Side-chain changes in a minibinder against a clostridial PTS EIIA domain

The target is a PTS EIIA type-1 domain-containing protein from Clostridia, and the sequence shown may be one domain of it.

Target sequence: MFSIFKKDKLKFVSPVKGKLKSLDNVEDEVIVNRDLGDGFAIEPMDTKIVSPIDGKVTLVFKTLHAIAIENEDGPDILIHIGLDTVRLKGEGFKSFCEVGQTVKKGDLLMEVDFEGIKDRVSSCDVIVLAQENVDFKILKENQIVQCGEKEIVEVK

The site combines strand residues such as L59 and L78, the helix residue V30, and loops that carry F61, Q131 and the acidic D28, D35, D76 and E132. The binder is a helical minibinder of 65 residues.

Starting binder sequence: SAVRAAKYAASLLAEEEGVPADGDIEEFERRFREYLRENDIEKILEGVDEDELRRVLEEVARRFQ

Backbone model:
């Protein structure tokens, strides 16, 4: 009983349609070194970013490039949208969430005009980072995953 | 947790602007509090005491020097 509930809290869905990859293939050494935690990344092929977990939004940067979500019985996460996107000061981003909001897997958080911003940023990677010391196994590495797709990663 | 969120925000500051020379942690803390205010995220320090914050900033400064 207890392990079943904990396992359900360790399940992630894809936050965006795109190509799933390891953090080893993100173009940022801080992230590659896991200085900000382990996780996974997706090269986006669509504009909609959804919550990969059930939880509560605890942080939305004013520039909209990062969102934190608290997971009561599993790892809290940070979603970092693109690299060098903070300098856009929110241009190309539209928020559908706010601090304090309860969300479920697949709930819309953000829409991002990746085609419009891609030439002004280092990367459009959508990066999910765990705030606790957990490790991820990438189940569908280098495959195209759909928005909200289940069983794309596993917490070891 | 509040400590991990503070570490994340401090790491972003360090990545964007670097850390103060010679390990000037007082300057780093001052810049960090300004950064939180500029981004309207000062609330992440709720539940983080001063000793915890200092340890977080020292850890981040060591990583990004």

All structures and outcomes here are computed, and none is confirmed by experiment. Each trial makes its changes in the best binder so far, called the parent sequence, and is compared with it. Changed residues always belong to the binder, and the residues they contact belong to the target.

1. A5Q+N39Y changes A5 in helix 1, which only grazes target Q131, and N39 in helix 2, which rests against target F61. The model suggests that the pair leaves affinity for the target about where it was, and the parent sequence stays. The variant cannot be placed reliably on the target, so what the larger side chains do is unclear.

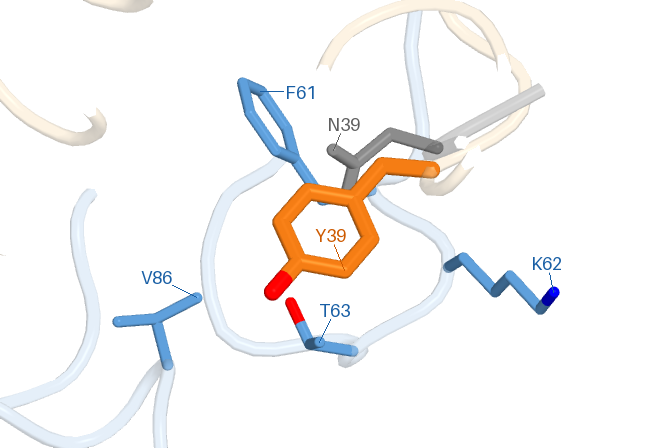
N39Y is shown near target F61, K62, T63 and V86, with the old side chain in gray, the new one in orange and the target's residues in blue. Dashes in these pictures mark polar contacts in a single prediction; the description keeps to bonds found in a majority of the models.

2. E16R+D40F reverses the charge of E16 in helix 1, which lies against target V86, and puts a ring at D40, a loop residue with no steady partner. The pair likely disfavors complex formation and is dropped. No dependable pose emerges, so contacts cannot explain the decline.

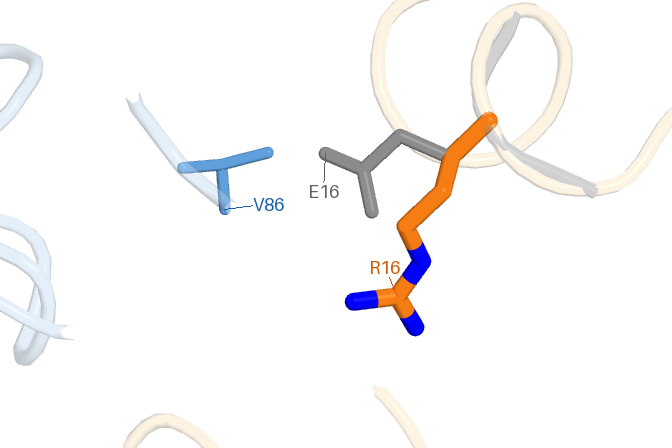
E16R is shown beside target V86, with the variant laid onto the pose of the parent sequence.

3. R4K+Y8E alters helix 1. R4 lies along target Q131 and E132 and hydrogen-bonds to N133 and the Q131 backbone, while Y8 contacts target L36, F61, A66 and L78 and hydrogen-bonds to H80. With these changes, the predicted association seems to hold, and the parent sequence is kept. K4 forms salt bridges with target D76 and E132, while E8 touches Q131 and sits near the like charge of D76. Binder L12, E15 and E16 pick up target L78, V30 and H65, respectively. These gains may offset the loss of the aromatic ring.

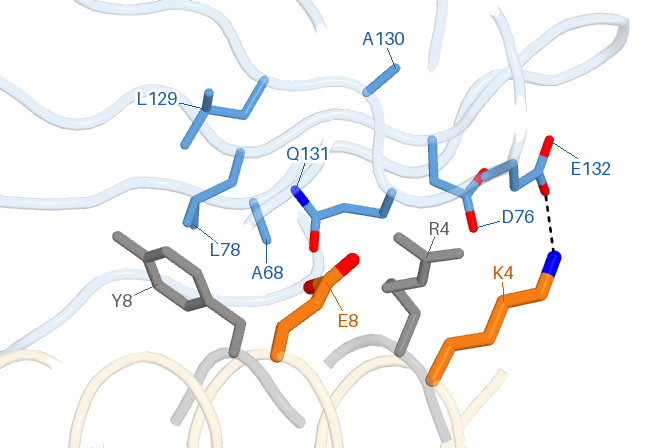
Y8E and R4K are shown with target D76, L78, Q131, E132 and their neighbors.

4. R63G+F64L acts on helix 4, where R63 leans on target D35 and hydrogen-bonds to its backbone, and F64 covers target V30. For this variant, the interface is predicted to bind worse, and the changes are discarded. Its placement is uncertain, but the smaller side chains may give up those contacts, and glycine may loosen the end of the helix.

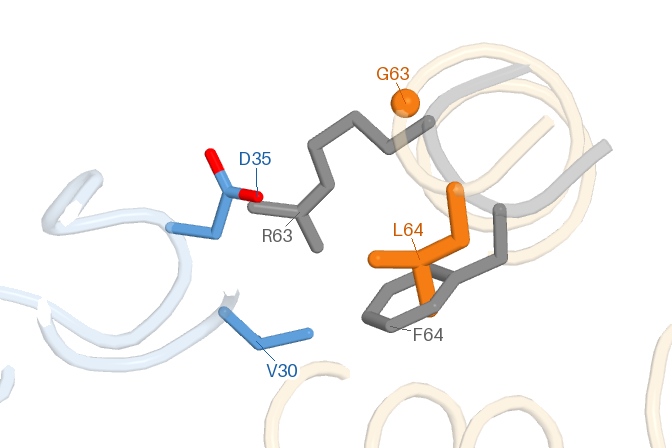
R63G and F64L are shown with target V30 and D35, with the variant superimposed on the pose of the parent sequence.

5. S1L+R63N replaces the N-terminal S1, which brushes target D76, Q131 and E132, and R63, the partner of target D35. The computed strength of binding persists at about the same level, and neither change is adopted. The variant has no trustworthy pose, though the result hints that arginine at binder position 63 is dispensable in this background.

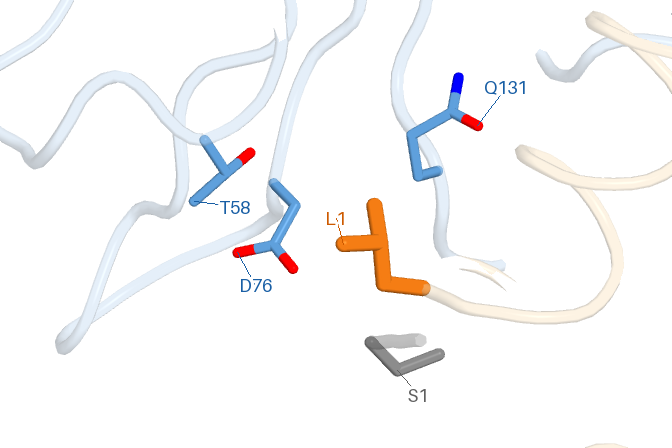
S1L is shown with target T58, D76 and Q131.

6. R4T+N39V puts short, branched side chains in place of R4, which contacts target Q131, E132 and N133, and N39, which contacts target F61. The model suggests that affinity is essentially unchanged, so the parent sequence stands. The binding geometry is too uncertain to assign new contacts.

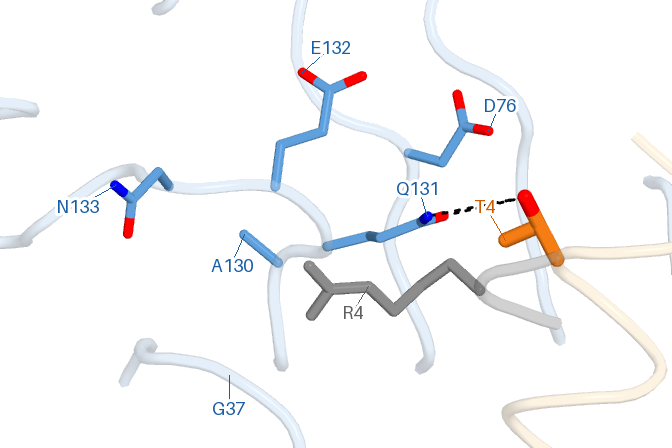
R4T is shown with target G37, D76 and A130 through N133.

7. R4N+Y8F shortens R4, beside target Q131, E132 and N133, and removes from Y8 the hydroxyl that bonds to target H80. The pair likely favors complex formation by a large margin, and the variant becomes the parent sequence. N4 fits against target D76 and Q131 and hydrogen-bonds to both. F8 keeps the tyrosine's contact with target L78 but otherwise has new neighbors in D76, I77, A130 and Q131. Binder K7 gains a salt bridge with target E132, binder L12 reaches target L78, and the binder S1 backbone bonds to target E70, while binder E16 leaves target V86. A ring with no hydroxyl to satisfy and a compact amide plausibly let helix 1 seat better, although neither change can be credited alone.

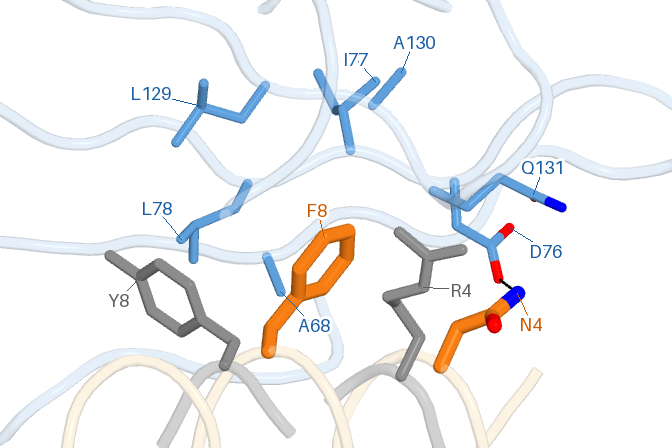
Y8F and R4N are shown with target A68, D76 through L78, and L129 through Q131.

8. F8I+E15Q exchanges F8, lodged among target D76, I77, L78, A130 and Q131, and neutralizes E15 in helix 1, which touches target V30 close to the acidic D28. With these changes, the modelled association seems to deteriorate, and they are not kept. Q15 retains target V30 and hydrogen-bonds to D28. I8 contacts target L59, L78 and Q131 but misses D76, I77 and A130, and binder K7 loses its salt bridge. Since the Q15 contacts look favorable, the missing ring is the more plausible cause.

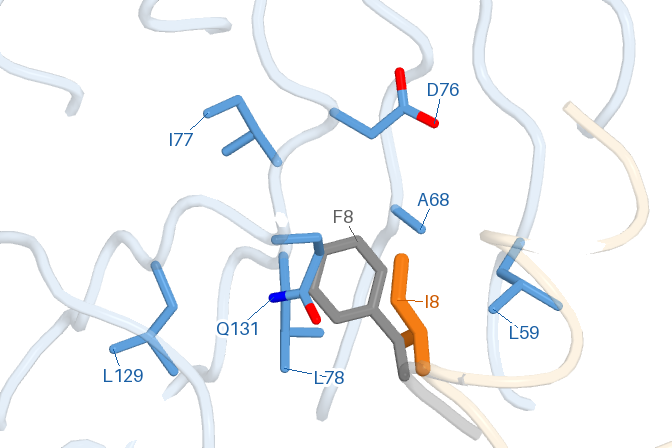
F8I is shown with target L59, D76, I77, L78, Q131 and nearby residues.

9. N4R+F8L restores arginine in place of N4, which bonds to target D76 and Q131, and puts leucine where F8 meets target I77, L78 and A130. The interface is predicted to bind far worse, and the parent sequence stays. R4 makes salt bridges with target D76 and E132, and L8 touches L59, L78 and Q131. Binder K7 loses target E132, and binder S1 loses a backbone hydrogen bond to target D76. The arginine may merely take over its neighbors' partners while leucine fills the ring's space poorly.

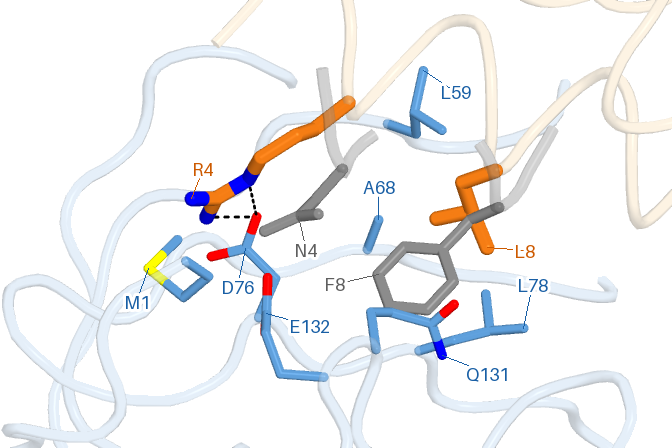
F8L and N4R are shown with target residues including L59, D76, L78, Q131 and E132.

10. F8M+E59M places methionine at F8, beside target L78 and A130, and at E59 in helix 4, which sits near the like charge of target E132. The expected strength of binding shrinks sharply, and the variant is set aside. M8 reaches target A68, L78 and Q131, M59 has no lasting contact, and binder K7 again loses its salt bridge. Any relief of charge repulsion appears too small to make up for trading a flat ring for a flexible chain.

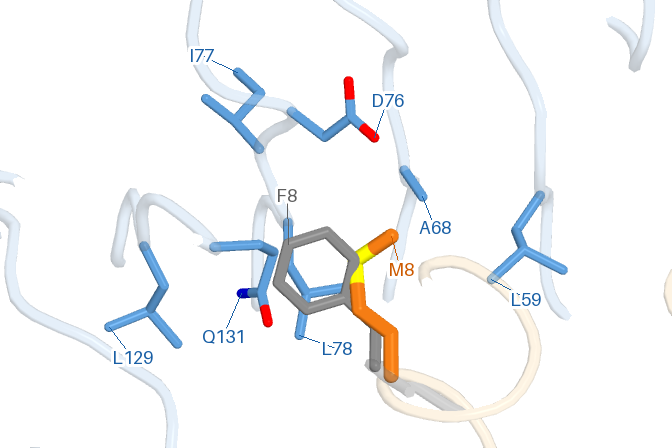
F8M is shown with target A68, D76, L78, Q131 and surrounding residues.

11. F8W+R63H enlarges the F8 ring, which lies between target L78 and Q131, and shortens R63 at target D35. The model suggests that affinity ends up much lower than before, so neither change is carried forward. W8 keeps most of the phenylalanine's partners, exchanging target D76 for L129, and H63 still touches and hydrogen-bonds to D35. Binder K7 loses target E132, perhaps because the bulkier ring shifts helix 1, but the contacts do not account well for so large a drop.

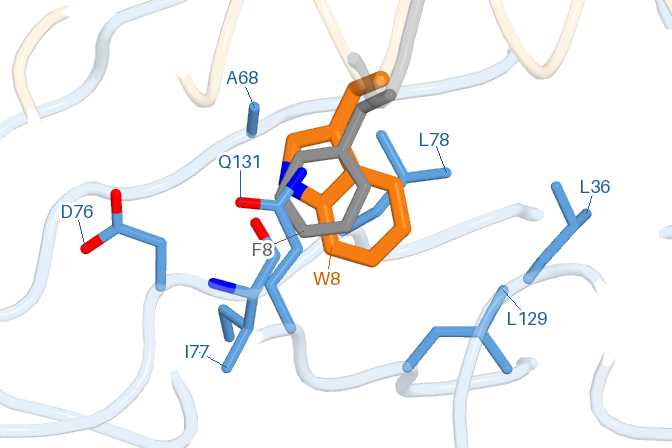
F8W is shown with target L36, A68, D76, I77, L78, L129 and Q131.

12. E38W+R63D changes E38 in helix 2, in faint contact with target K62, and reverses the charge of R63 next to target D35. The pair likely disfavors complex formation strongly and is rejected. W38 lies against target T63, while D63 loses the backbone hydrogen bond and scarcely reaches D35. Binder K7 and F8 also lose target E132 and A130, respectively. An acid facing target D35 is a reasonable suspect, though the tryptophan may contribute.

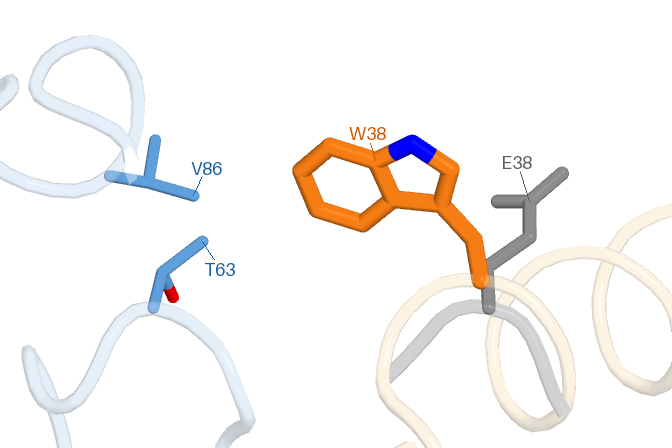
E38W is shown with target T63 and V86.

13. F8A+I41L cuts F8, with its contacts around target L78 and Q131, down to a methyl group and reshapes I41 in helix 3, which sits on target L59 and F61. With these changes, the predicted association seems to deteriorate greatly, and the parent sequence remains. L41 keeps the same partners, whereas A8 touches only target L78. Binder K7 loses its salt bridge, and binder N39 loses a backbone hydrogen bond to target K62. The space vacated by the ring is the likeliest explanation.

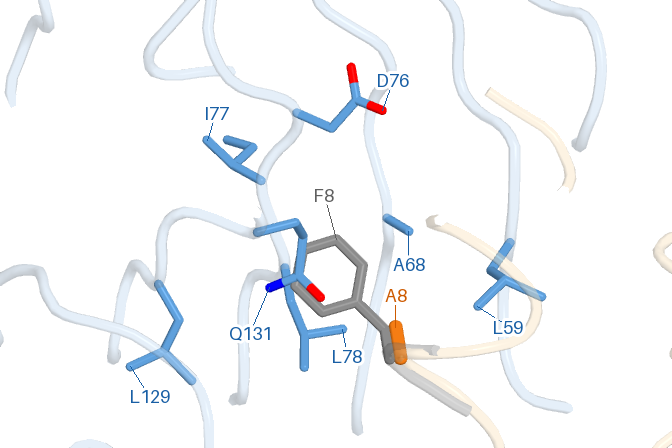
F8A is shown with target D76, I77, L78, Q131 and adjacent residues.

14. E15R+N39M reverses the charge of E15, near target D28 and V30, and replaces N39, which touches target F61 and bonds backbone to backbone with K62. For this variant, the interface is predicted to bind better, and it becomes the parent sequence. R15 forms a salt bridge with target D28 and stays on V30. M39 keeps the asparagine's contacts and adds target T63, and binder A5 now meets target L59. Turning repulsion into attraction and extending nonpolar contact beside target F61 may both help, and the trial does not separate them.

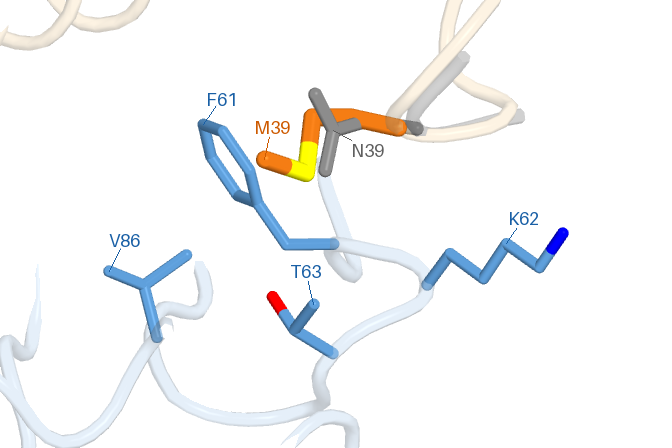
N39M is shown with target F61, K62, T63 and V86.

15. F8Y+F64H returns the hydroxyl to F8, amid target D76, I77, L78, A130 and Q131, and puts a polar ring at F64, which rests on target V30 and D35. The computed strength of binding shrinks, and the changes are dropped. Y8 contacts target I77 and L78 and hydrogen-bonds to the backbones of D76, L129 and Q131. H64 only skims target V30 and D35, and binder N4 no longer packs against target Q131. The new hydrogen bonds, and an added salt bridge from binder R15 to target D84, may not repay the looser packing and the cost of taking a hydroxyl out of water.

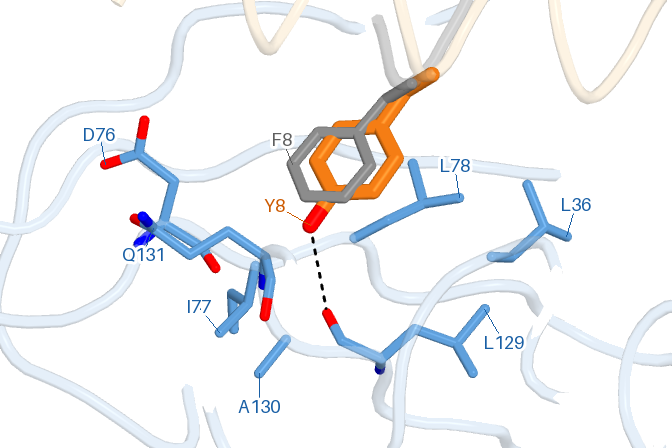
F8Y is shown with target L36, D76 through L78, and L129 through Q131.

16. I41V+E59S trims I41, on target L59 and F61, and removes the charge of E59 near target E132. The model suggests that affinity stays about where it was, and the parent sequence is retained. V41 keeps the same partners, S59 has no steady contact, and binder A5 slips off target L59. Either both changes matter little, or reduced repulsion balances a small loss of packing.

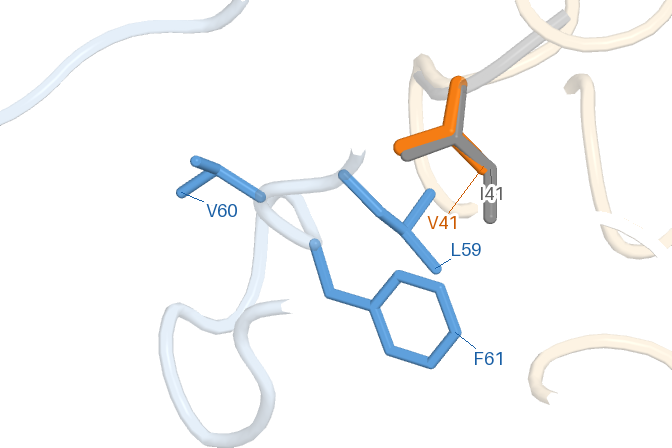
I41V is shown with target L59, V60 and F61.

17. F8V+F64H replaces F8, among target L78, Q131 and their neighbors, and F64, on target V30 and D35. The pair likely disfavors complex formation by a wide margin and is not adopted. V8 makes only glancing contact with target L36 and L78, H64 keeps only V30, and binder S1 and N4 lose their hydrogen bonds to target D76. This variant differs from that of trial 15 only at position 8, so the steeper decline suggests that an aromatic ring there supports the start of helix 1 better than valine does.

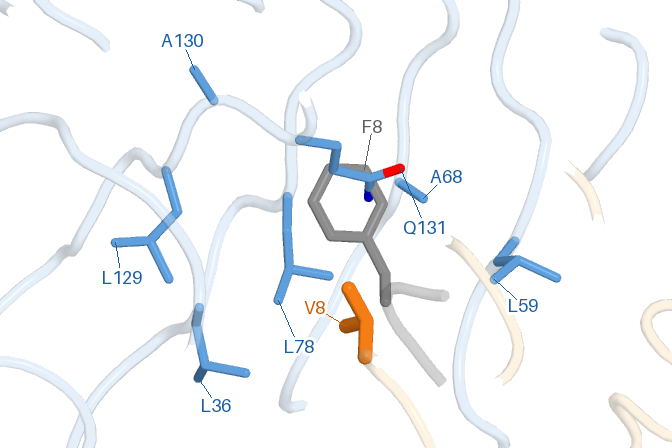
F8V is shown with target L36, L59, A68, L78 and L129 through Q131.

The best design overall comes from trial 14. It carries R4N+Y8F+E15R+N39M, has a confidently modelled interface, and is predicted to bind far better than the starting design.

Final binder sequence: SAVNAAKFAASLLAREEGVPADGDIEEFERRFREYLREMDIEKILEGVDEDELRRVLEEVARRFQ

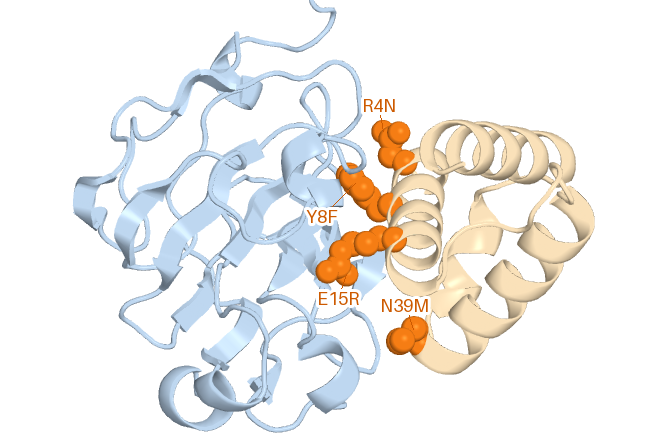
The whole final complex is shown with the target in pale blue, the binder in pale orange and the side chains that differ from the start as orange spheres.

The predictions favor an interface built around binder helix 1, with phenylalanine at position 8 against target D76, I77, L78, A130 and Q131. Around it they favor a compact hydrogen-bonding asparagine at position 4 for target D76 and Q131, and positive side chains at positions 7 and 15 for target E132 and D28. Binder L12 adds nonpolar contact with target F61, L78 and H80. Nonpolar or aromatic side chains at binder positions 35, 39, 41 and 44 cover the patch formed by target L59 and F61, with methionine favored at 39 and valine apparently tolerated at 41. Binder R63 and F64 complete the interface at target D35 and V30.

The predictions argue against replacing binder F8, since every variant that does so fares worse, whether the new side chain is smaller, aliphatic, bulkier or more polar. They also caution against acids facing target D28 or D35, against losing the salt bridge of binder K7, and against a smaller or polar residue at binder position 64. Added hydrogen bonds and salt bridges do not reliably make up for lost packing. Because the changes come in pairs, and positions 7, 12, 35 and 44 are never varied, these preferences for single positions remain inferences.